The target is a type II toxin-antitoxin system RelE/ParE family toxin from Verrucomicrobiota: MREIVFYESDLGNKPVEEFLDNLDPAPRAKVVRTLELLRAQHIVPSKFWQKLSGTNLWELRVEYAGNIYRLLAATAKGNRVILVHGFQKKSQKTPRQDMEIAEQRQKGYLQTHGYL

The starting antibody Fv, with its heavy (H:) and light (L:) chains each numbered sequentially: VH: QVQLQQSDAELVKPGASVKISCKASGYERKSHRDHWAKQKPEQGLEWIGYIFWKSDPTKYNEKFKGKATLTADKSSSTAYMQLNSLTSEDSAVYFCKRYKEDHWGQGTTLTVSS VL: DIQMTQSPASLSVSVGETVTITCRASENTGGEDAWYQQKQGKSPQLLVYAGSKKPDGVPSRFSGSGSGTQYSLKINSLQSEDFGSYYCQHGLFGPRTFGGGTRLEIK

Predicted starting complex, target first:
């Protein structure tokens, strides 16, 4: 069983919670349900949960009504999954920009919490 | 509303040590991190470090390692910064700030003079 | 460490003008940029966090923007009480360094 943790900044910014709060109710409900699968299930199908090649990040992928919602996560001791960035595929943002944000937040989280 | 009260201005000789306090009063939120900054006259702010009141390590700006030591007393809601081996370069106003809200102490003026 | 390069170092402007102050980070700060106002002899006060969010009580004429390594603070229709110094700061990791500051003076 995994512990799902949401990244929070020094001044209380919670970007993944905000991303989820800005989704329409139906896609948000599916993302939340998929997070529950990730939390509770020992084995999660790779179509929902993959390690990103060349990184220390994982990605939760959720498809709804032709849209793909992505949550980037770091892992840590104690089966923790730290959600660091959320975005939607339909945006014109490049994967590099989203990856960089996630990697920087991962570095910040690990440094601040001292769990490594 | 939390207010941060810092200790009074200090006039000290070179080579001495000083311990500046930052006490929270009023209704306290469950912030776990206090930051410290230095400001020389007519100069900008310089970040010194922070202390968590939990088990997380204290973090320092490399420039202040060995110069500053941050501690906290949870029972009195007071954070401390000790500055050692004082020189005239340490003469400045020192601020504490408590997270997650923007609560700053009023500043403590330190003058190091022979 | 992440360094914050703030510009301009000073501005001389009149009441009613619009001012933009910029801050460049040496590395991507993940949107974790803050702006502070400091009046002479006073403690700093937070104006903007997370690049664009404002605490309660900050006037609507102040706005923050930017992402990645580039951040700005804009003051629309400057008021007489807005003169003072402004600092950016990152809140991501390592030393939480400040920018060098901007002194905003009356023309």
């Amino acid at each position: 069983m995994r512990e799902i943790v949401f990244y929070e900044s020094d001044l209380g910014n919670k970007p993944v919670e905000e991303f989820l709060d800005n989704l329409d109710p139906a896609p948000r409900a599916k993302v939340v349900r998929t997070l529950e699968l990730l939390r509770a299930q020992h084995i999660v199908p790779s179509k929902f949960w993959q390690k990103l090649s060349g990184t220390n990040l994982w990605e939760l992928r959720v498809e709804y009504a032709g849209n793909i919602y992505r949550l980037l996560a770091a892992t840590a001791k104690g089966n923790r999954v730290i959600l660091v960035h959320g975005f939607q595929k339909k945006s014109q943002k490049t994967p590099r920009q989203d990856m960089e944000i996630a990697e920087q937040r991962q570095k910040g989280y690990l440094q601040t919490h001292g769990y490594l | 509303q939390v207010q941060l009260q810092q200790s009074d201005a200090e006039l000290v000789k070179p080579g001495a040590s000083v311990k500046i306090s930052c006490k929270a009063s009023g209704y306290e939120r469950k912030s776990h991190r206090d930051h410290w900054a230095k400001q020389k006259p007519e100069q900008g702010l310089e970040w010194i470090g922070y202390i968590f009141w939990k088990s997380d390590p204290t973090k320092y700006n490399e420039k202040f390692k060995g110069k500053a030591t941050l501690t906290a007393d949870k029972s009195s809601s007071t954070a401390y910064m000790q500055l050692n081996s004082l020189t005239s370069e340490d003469s400045a106003v020192y601020f504490c700030k408590r997270y997650k809200e923007d609560h700053w102490g009023q500043g403590t003026t330190l003058t190091v003079s022979s | 460490d992440i360094q914050m390069t703030q510009s301009p170092a000073s501005l001389s402007v009149s009441v009613g003008e619009t001012v933009t102050i910029t801050c460049r980070a040496s590395e991507n700060t993940g949107g974790e940029d803050a702006w502070y106002q400091q009046k002479q002899g006073k403690s700093p006060q937070l104006l903007v966090y997370a690049g664009s969010k404002k605490p309660d009580g900050v006037p609507s004429r102040f706005s923050g923007s930017g992402s990645g390594t580039q951040y700005s603070l804009k003051i629309n229709s400057l008021q007489s009480e807005d003169f003072g110094s402004y600092y950016c700061q990152h809140g991501l990791f390592g030393p939480r360094t400040f920018g060098g500051g901007t002194r905003l003076e009356i023309k």

All structures and binding outcomes here are computed, and none has been measured.

How is H:Y99F + L:G30H expected to bind relative to the starting design? Likely far worse. In the starting design, our incumbent, H:Y99 in CDR-H3 rests against the target's loop residues D10 and L11, while L:G30 in CDR-L1 makes a backbone hydrogen bond to target R105. The mutant cannot be placed reliably on the target, so there are no new contacts to show which swap does the damage.

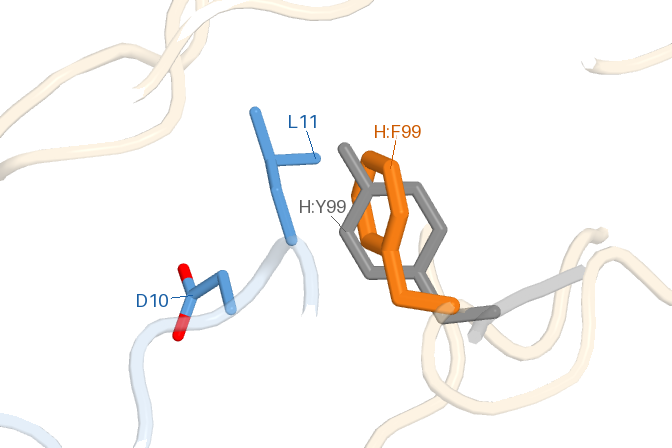
H:Y99F beside target D10 and L11, with the old side chain in gray, the new one in orange and target residues in blue. Throughout, dashed lines are the polar contacts of just the one model drawn; the text counts only contacts that most of the models share.

Does predicted binding drop with L:L92I + L:R96F? No, it climbs, and this mutant becomes the incumbent. Both swaps are in CDR-L3. Isoleucine sits against the target helix at Q104 and R105, as leucine did. Phenylalanine gives up the arginine's salt bridge to target D10 and finds no steady partner, while H:P57 gains contact with target Y115. The lost bridge is apparently affordable, but the contacts don't clearly explain the gain.

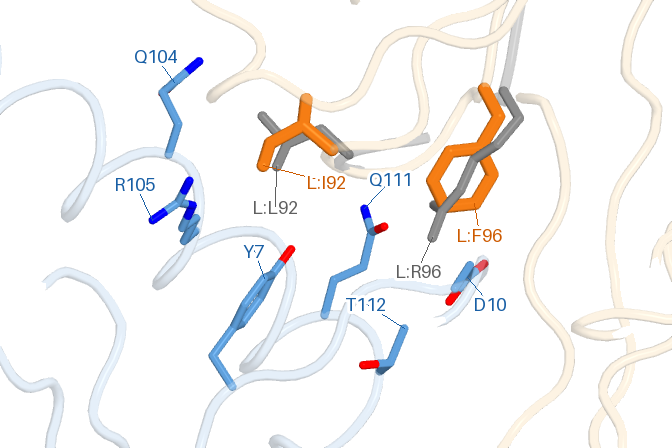
L:L92I and L:R96F with target D10, Q104, R105, Q111 and T112.

Is L:Y49P + L:F93L predicted to improve on the incumbent? No, it is a big step backward. Proline at framework position L:49 loses the tyrosine's contact with target L11, and nearby L:K53 loses its hydrogen bond to N13, perhaps because proline distorts the local backbone. In CDR-L3, leucine keeps the phenylalanine's contact with target K107 but trades Q104 for G108.

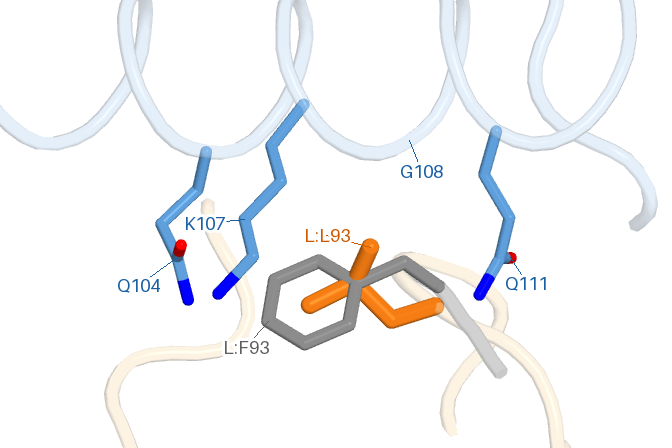
L:F93L with target Q104, K107, G108 and Q111.

Would I regret ordering L:G31D + L:F93V? Probably, since predicted binding gets worse. L:G31 had no steady contact, and aspartate only grazes target I101. Valine holds on to target K107 but not Q104, and L:E27 also loses its hydrogen bond to Q104. Both aliphatic replacements for L:F93 have given up Q104, suggesting that a ring spans this part of the helix better.

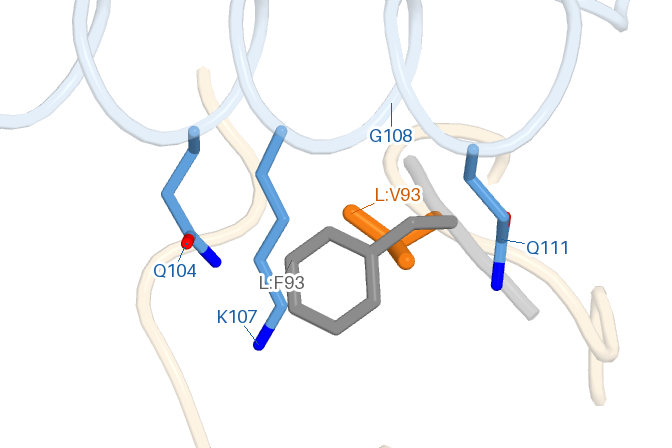
L:F93V with target Q104, K107, G108 and Q111.

H:D56N + L:K53R: good idea or bad idea? Bad idea, as modelled binding drops. Asparagine in CDR-H2 loses the aspartate's contact with target Y115. In CDR-L2, arginine preserves the lysine's salt bridge to target E18 but not its hydrogen bond to N13, and L:Y49 comes away from L11. Keeping a charge does not guarantee keeping the contacts around it.

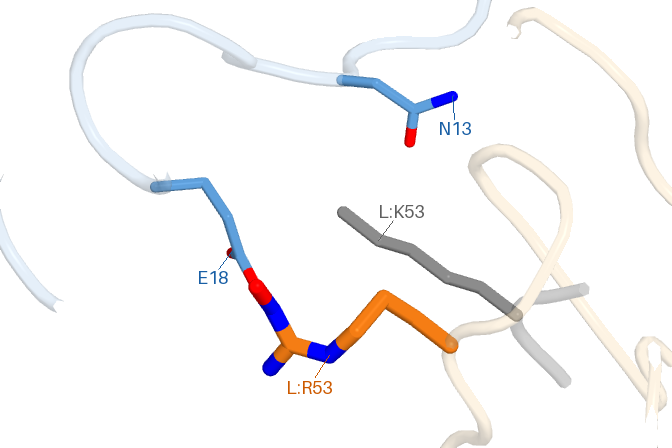
L:K53R with target N13 and E18.

What should we expect from H:F52H + L:G30H + L:G94L against the incumbent? Likely weaker binding. H:F52 only brushed target T112, and histidine there has no steady contact. L:H30 replaces a backbone hydrogen bond to target R105 with packing against I101 and Q104 and a hydrogen bond to Q104. L:L94 keeps the glycine's backbone bond to target Q111 and adds packing against Q111 and T112. However, L:E27 loses its bond to Q104 and L:N28 its packing against E100, so disruption of CDR-L1 may outweigh the additions.

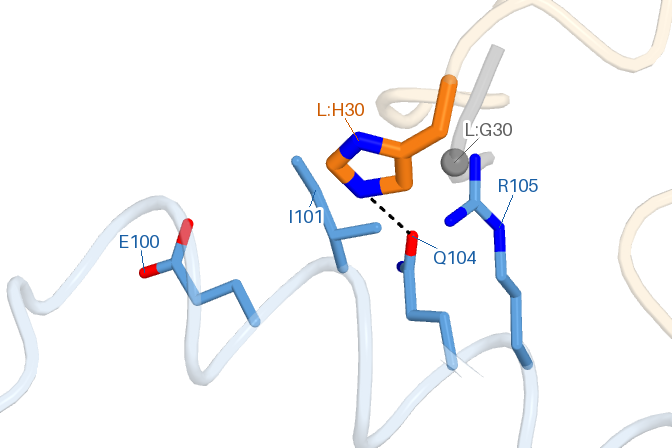
L:G30H with target E100, I101, Q104 and R105.

Take H:S55K + L:E27H + L:N28L: does computed binding fall? Yes, sharply. L:E27 and L:N28 made hydrogen bonds to the target helix at Q104 and E100. Histidine now merely skims those residues, and leucine lies against Q97, E100 and I101 without such bonds. H:K55 loses the serine's faint touch on target Y115. Greasy packing seems a poor substitute for hydrogen bonds on this polar patch.

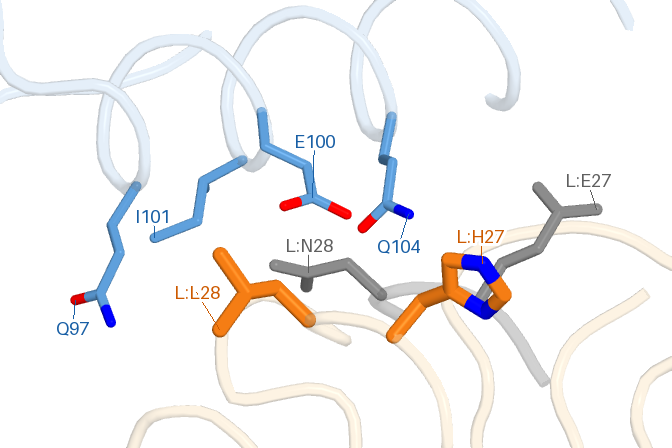
L:N28L and L:E27H with target Q97, E100, I101 and Q104.

Would H:Y99E + L:N28G be a predicted improvement? No, a step backward. Glutamate still lies against target D10, as the tyrosine did, but puts one negative charge beside another. L:G28 keeps the backbone hydrogen bond to target Q104 while losing the asparagine's hold on E100. Either change could cost more than is gained from new hydrogen bonds linking H:R33 to T112 and H:H35 to D10.

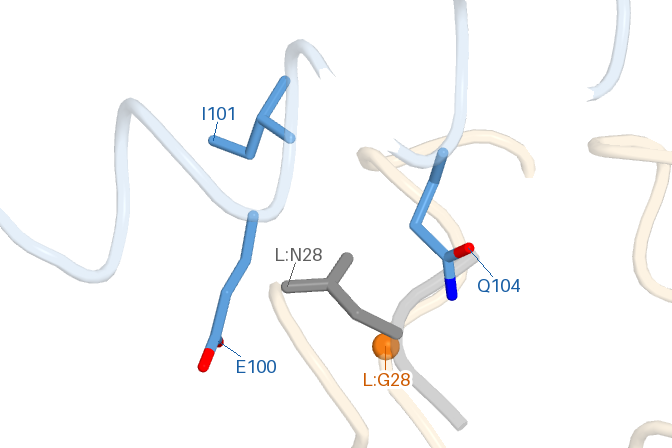
L:N28G with target E100, I101 and Q104.

Is L:K53E + L:G94R an order I'd regret? Probably, because predicted binding gets much worse. Reversing the charge at L:53 turns the salt bridge with target E18 into a likely repulsion and removes the hydrogen bond to N13. L:R94 keeps its backbone bond to target Q111, packs there and reaches D10 for a salt bridge. That apparently cannot compensate, especially as L:Y49 and L:F93 lose packing too.

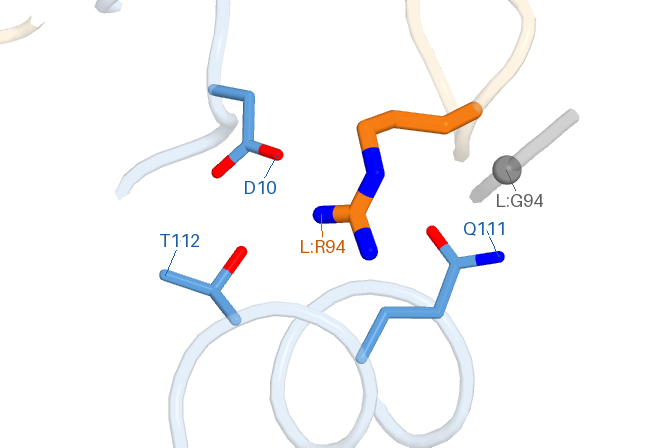
L:G94R with target D10, Q111 and T112.

How about H:D56L + L:F93H, good idea or bad? Bad, with a drop in expected affinity. Histidine keeps the phenylalanine's contacts with target Q104 and K107 and adds a hydrogen bond to Q104. But H:L56 and its neighbour H:P57 no longer touch target Y115, and L:N28 stops packing against E100. The Y115 contacts also vanished in the mutant carrying H:D56N, so the cost may lie in CDR-H2.

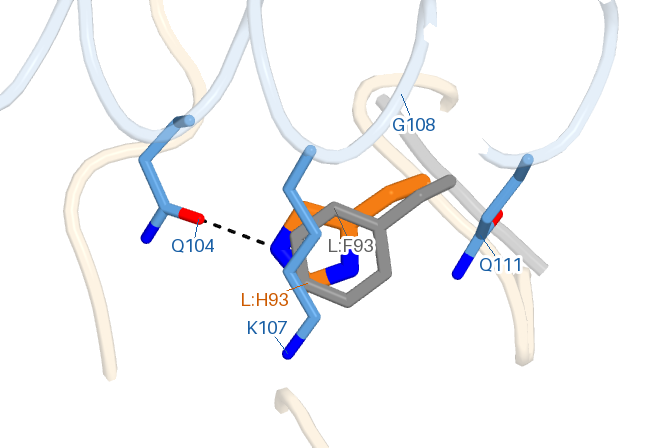
L:F93H with target Q104, K107, G108 and Q111.

How is H:K100G + L:E32D expected to compare with the incumbent? Likely improved, and both swaps carry forward. Glycine in CDR-H3 surrenders a salt bridge to target E8 and only grazes D10. In CDR-L1, the shorter aspartate keeps the hydrogen bond to target S9 and packs against N13 instead of bonding to it. H:R33 and H:H35 gain contacts with D10 and L:Q89 meets L11, although L:Y49 loses its packing on L11 and L:K53 its bond to N13. Smaller side chains may let this target loop settle differently between the chains.

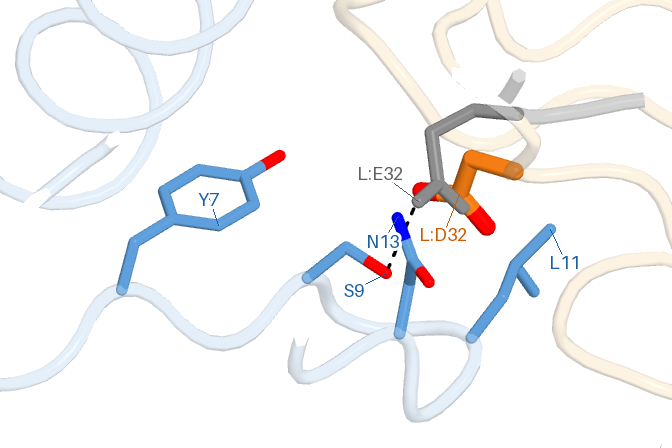
L:E32D with target Y7, S9, L11 and N13.

Does modelled binding drop with H:R33K + L:G30K? Yes, steeply. H:R33 in CDR-H1 linked separate parts of the target, with a salt bridge to D10 and a hydrogen bond to the T112 backbone. L:G30 made backbone hydrogen bonds to target N13 and R105. Lysine lacks arginine's broad bonding group and could crowd a glycine site, but with no trustworthy model of the complex, these remain guesses.

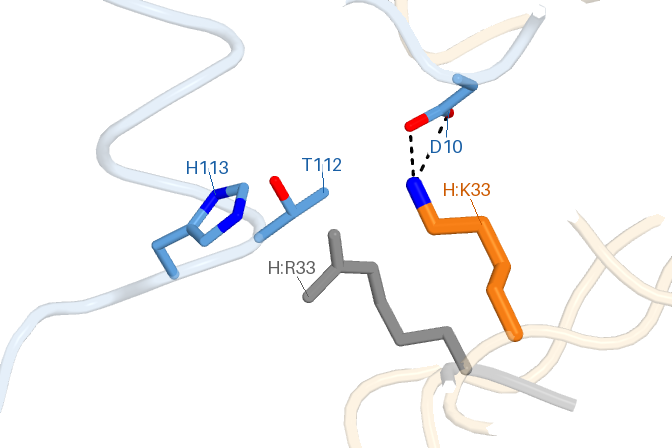
H:R33K with target D10, T112 and H113.

Is L:N28D + L:A50F + L:I92P predicted to beat the incumbent? No, it falls far behind. The old residues supplied a backbone hydrogen bond to target Q104, contact with N13, and packing against Q104 and R105, respectively. No dependable binding arrangement emerges for the mutant. An acid near target E100, a bulky ring by N13 and a proline constraining CDR-L3 are all plausible culprits.

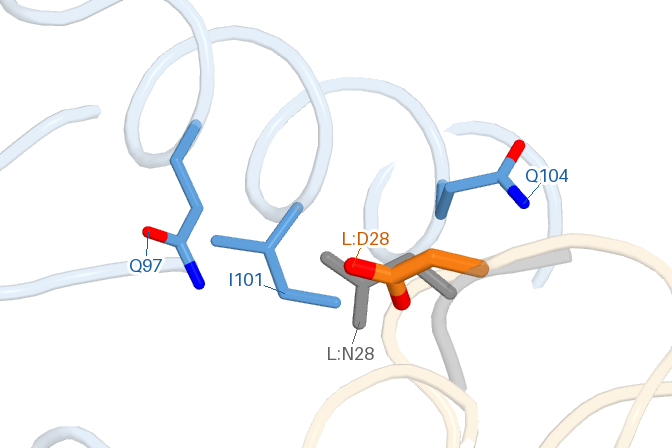
L:N28D laid onto the earlier design's pose, with target Q97, I101 and Q104.

Would I be sorry to have ordered H:S31N + L:G94L + L:F96Y? No, predicted binding improves, making this the new incumbent. L:F96 only brushed target Q111 and T112, whereas tyrosine, with its added hydroxyl, packs against D10 and hydrogen-bonds to it. L:L94 retains the backbone bond to Q111 and again covers Q111 and T112. Neither residue at H:31 makes steady contact. H:K59 trades packing on Q111 for a bond to its backbone, while H:H35 loses its bond to D10. The light-chain swaps look like the contributors, though neither is tested alone.

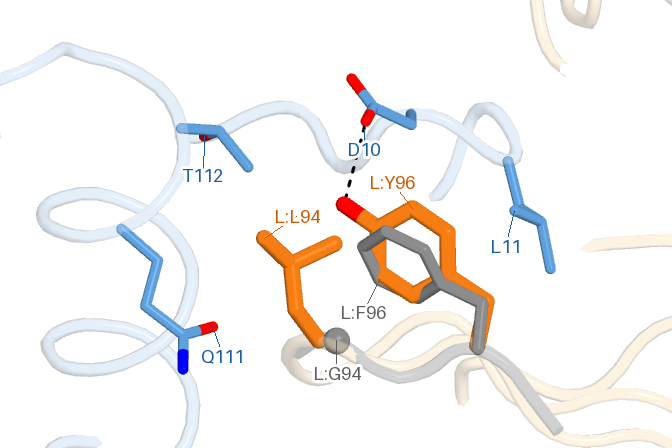
L:F96Y and L:G94L with target D10, L11, Q111 and T112.

L:Y49E + L:K53H: good or bad for binding? Bad, as predicted affinity falls. Glutamate exchanges the tyrosine's light touch on target L11 and G12 for an equally light one on N13. Histidine, shorter than lysine and mostly uncharged, loses the salt bridge to target E18. H:R33 and H:Y50 also let go of T112, and extra heavy-chain contacts with D10 do not appear to cover these losses.

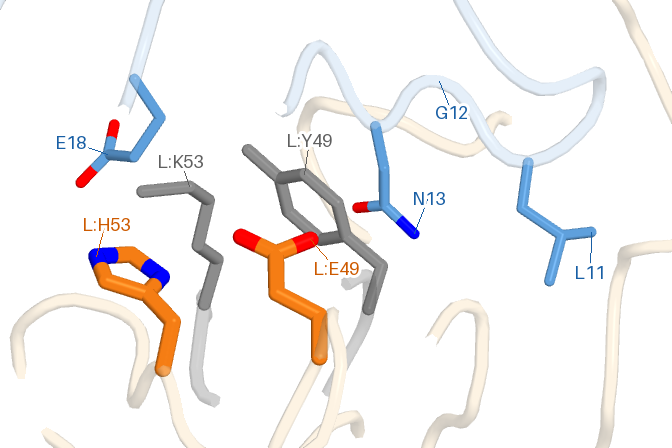
L:Y49E and L:K53H with target L11, G12, N13 and E18.

What is the expected outcome of H:R33N + L:D32L + L:L94W? Likely much weaker binding than the incumbent. Asparagine cannot form the arginine's salt bridge to target D10, leucine's side chain cannot replace the aspartate's hydrogen bond to S9, and tryptophan may be too large for the spot by Q111 and T112. The mutant's placement is too uncertain to check any of these explanations.

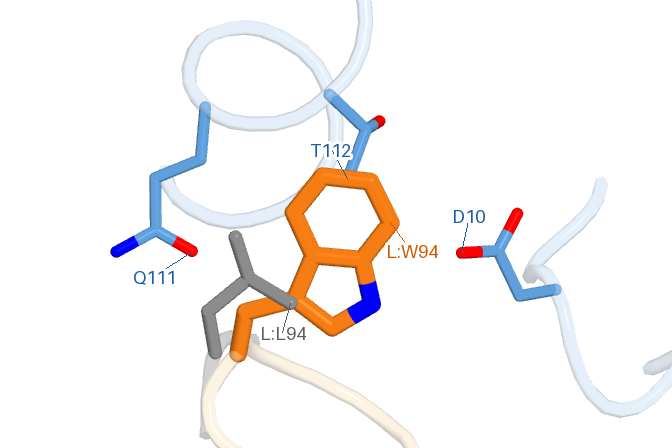
L:L94W laid onto the earlier design's pose, with target D10, Q111 and T112.

Consider H:R33L + L:N28R: does predicted binding suffer? Yes, badly. L:R28 gains a salt bridge to target E100 but loses the asparagine's backbone bond to Q104. H:L33 hardly reaches target D10, and the arginine's salt bridge and T112 contacts are gone. H:Y99 loses D10 as well, though H:Y50 moves over to it from T112. A new salt bridge on the helix seems unable to replace the network around H:R33.

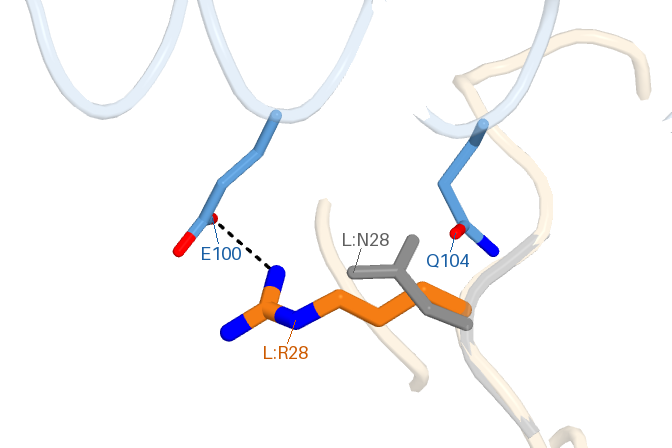
L:N28R with target E100 and Q104, the old binder laid onto the new pose.

Does H:Y99N + L:D32N count as a predicted improvement? No, it is a large step backward. H:Y99 lay against target D10 and L11, and L:D32 engaged S9 and N13, so both swaps alter the grip on the same loop. Losing the ring or the charge could be responsible, but the mutant yields no convincing complex to tell us.

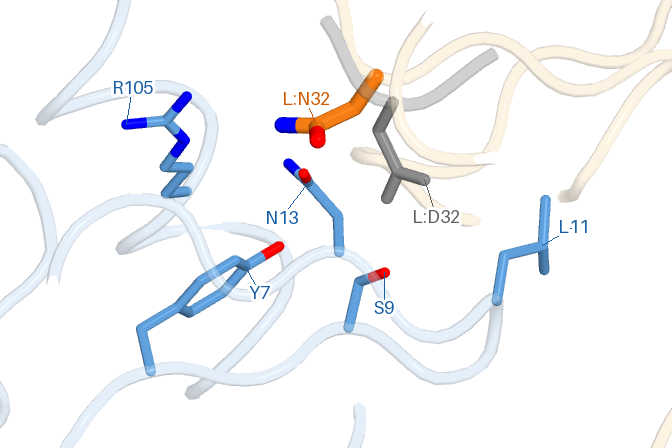
L:D32N laid onto the earlier design's pose, with target Y7, S9, L11, N13 and R105.

The best design overall carries H:S31N + H:K100G + L:E32D + L:L92I + L:G94L + L:R96Y. It is predicted to bind far better than the start, with a confidently modelled interface.

Its sequence is: VH: QVQLQQSDAELVKPGASVKISCKASGYERKNHRDHWAKQKPEQGLEWIGYIFWKSDPTKYNEKFKGKATLTADKSSSTAYMQLNSLTSEDSAVYFCKRYGEDHWGQGTTLTVSS VL: DIQMTQSPASLSVSVGETVTITCRASENTGGDDAWYQQKQGKSPQLLVYAGSKKPDGVPSRFSGSGSGTQYSLKINSLQSEDFGSYYCQHGIFLPYTFGGGTRLEIK

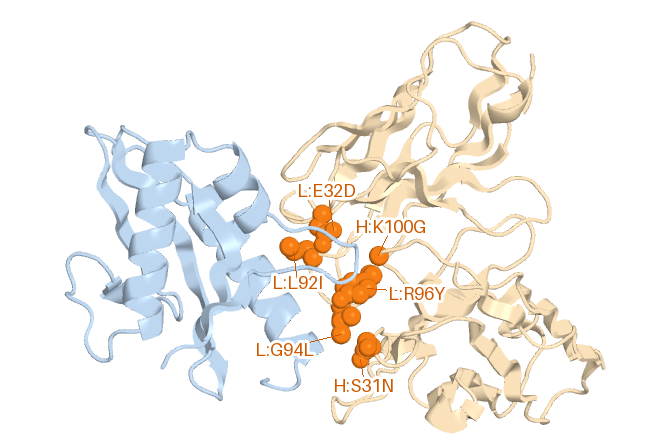
The final complex, with the target in pale blue, the binder in pale orange and side chains that differ from the start as orange spheres.

So what does this target want? The predictions favor a binder that holds both its S9 to N13 loop and its helical stretch from E100 to T112. On the loop, they favor surrounding target D10 with arginine at H:33, which also reaches T112, and tyrosines at H:99 and L:96. A short acid at L:32 suits target S9 and N13, and lysine at L:53 pairs with nearby E18.

Along the helix, the predictions favor the polar L:E27 and L:N28 near target E100 and Q104, with glycine at L:30 bonding through its backbone. CDR-L3 supplies the packing, with isoleucine at L:92, phenylalanine at L:93 and leucine at L:94.

Because every mutant combines swaps, the warnings are inferences. The predictions argue against replacing H:R33, even with lysine, putting acids directly against target D10 or E18, enlarging L:G30, and introducing proline at L:49 or L:92. Nor do they reward salt bridges for their own sake: some improved mutants give one up, and some much poorer ones gain one. They favor adding packing and hydrogen bonds while keeping hold of both loop and helix.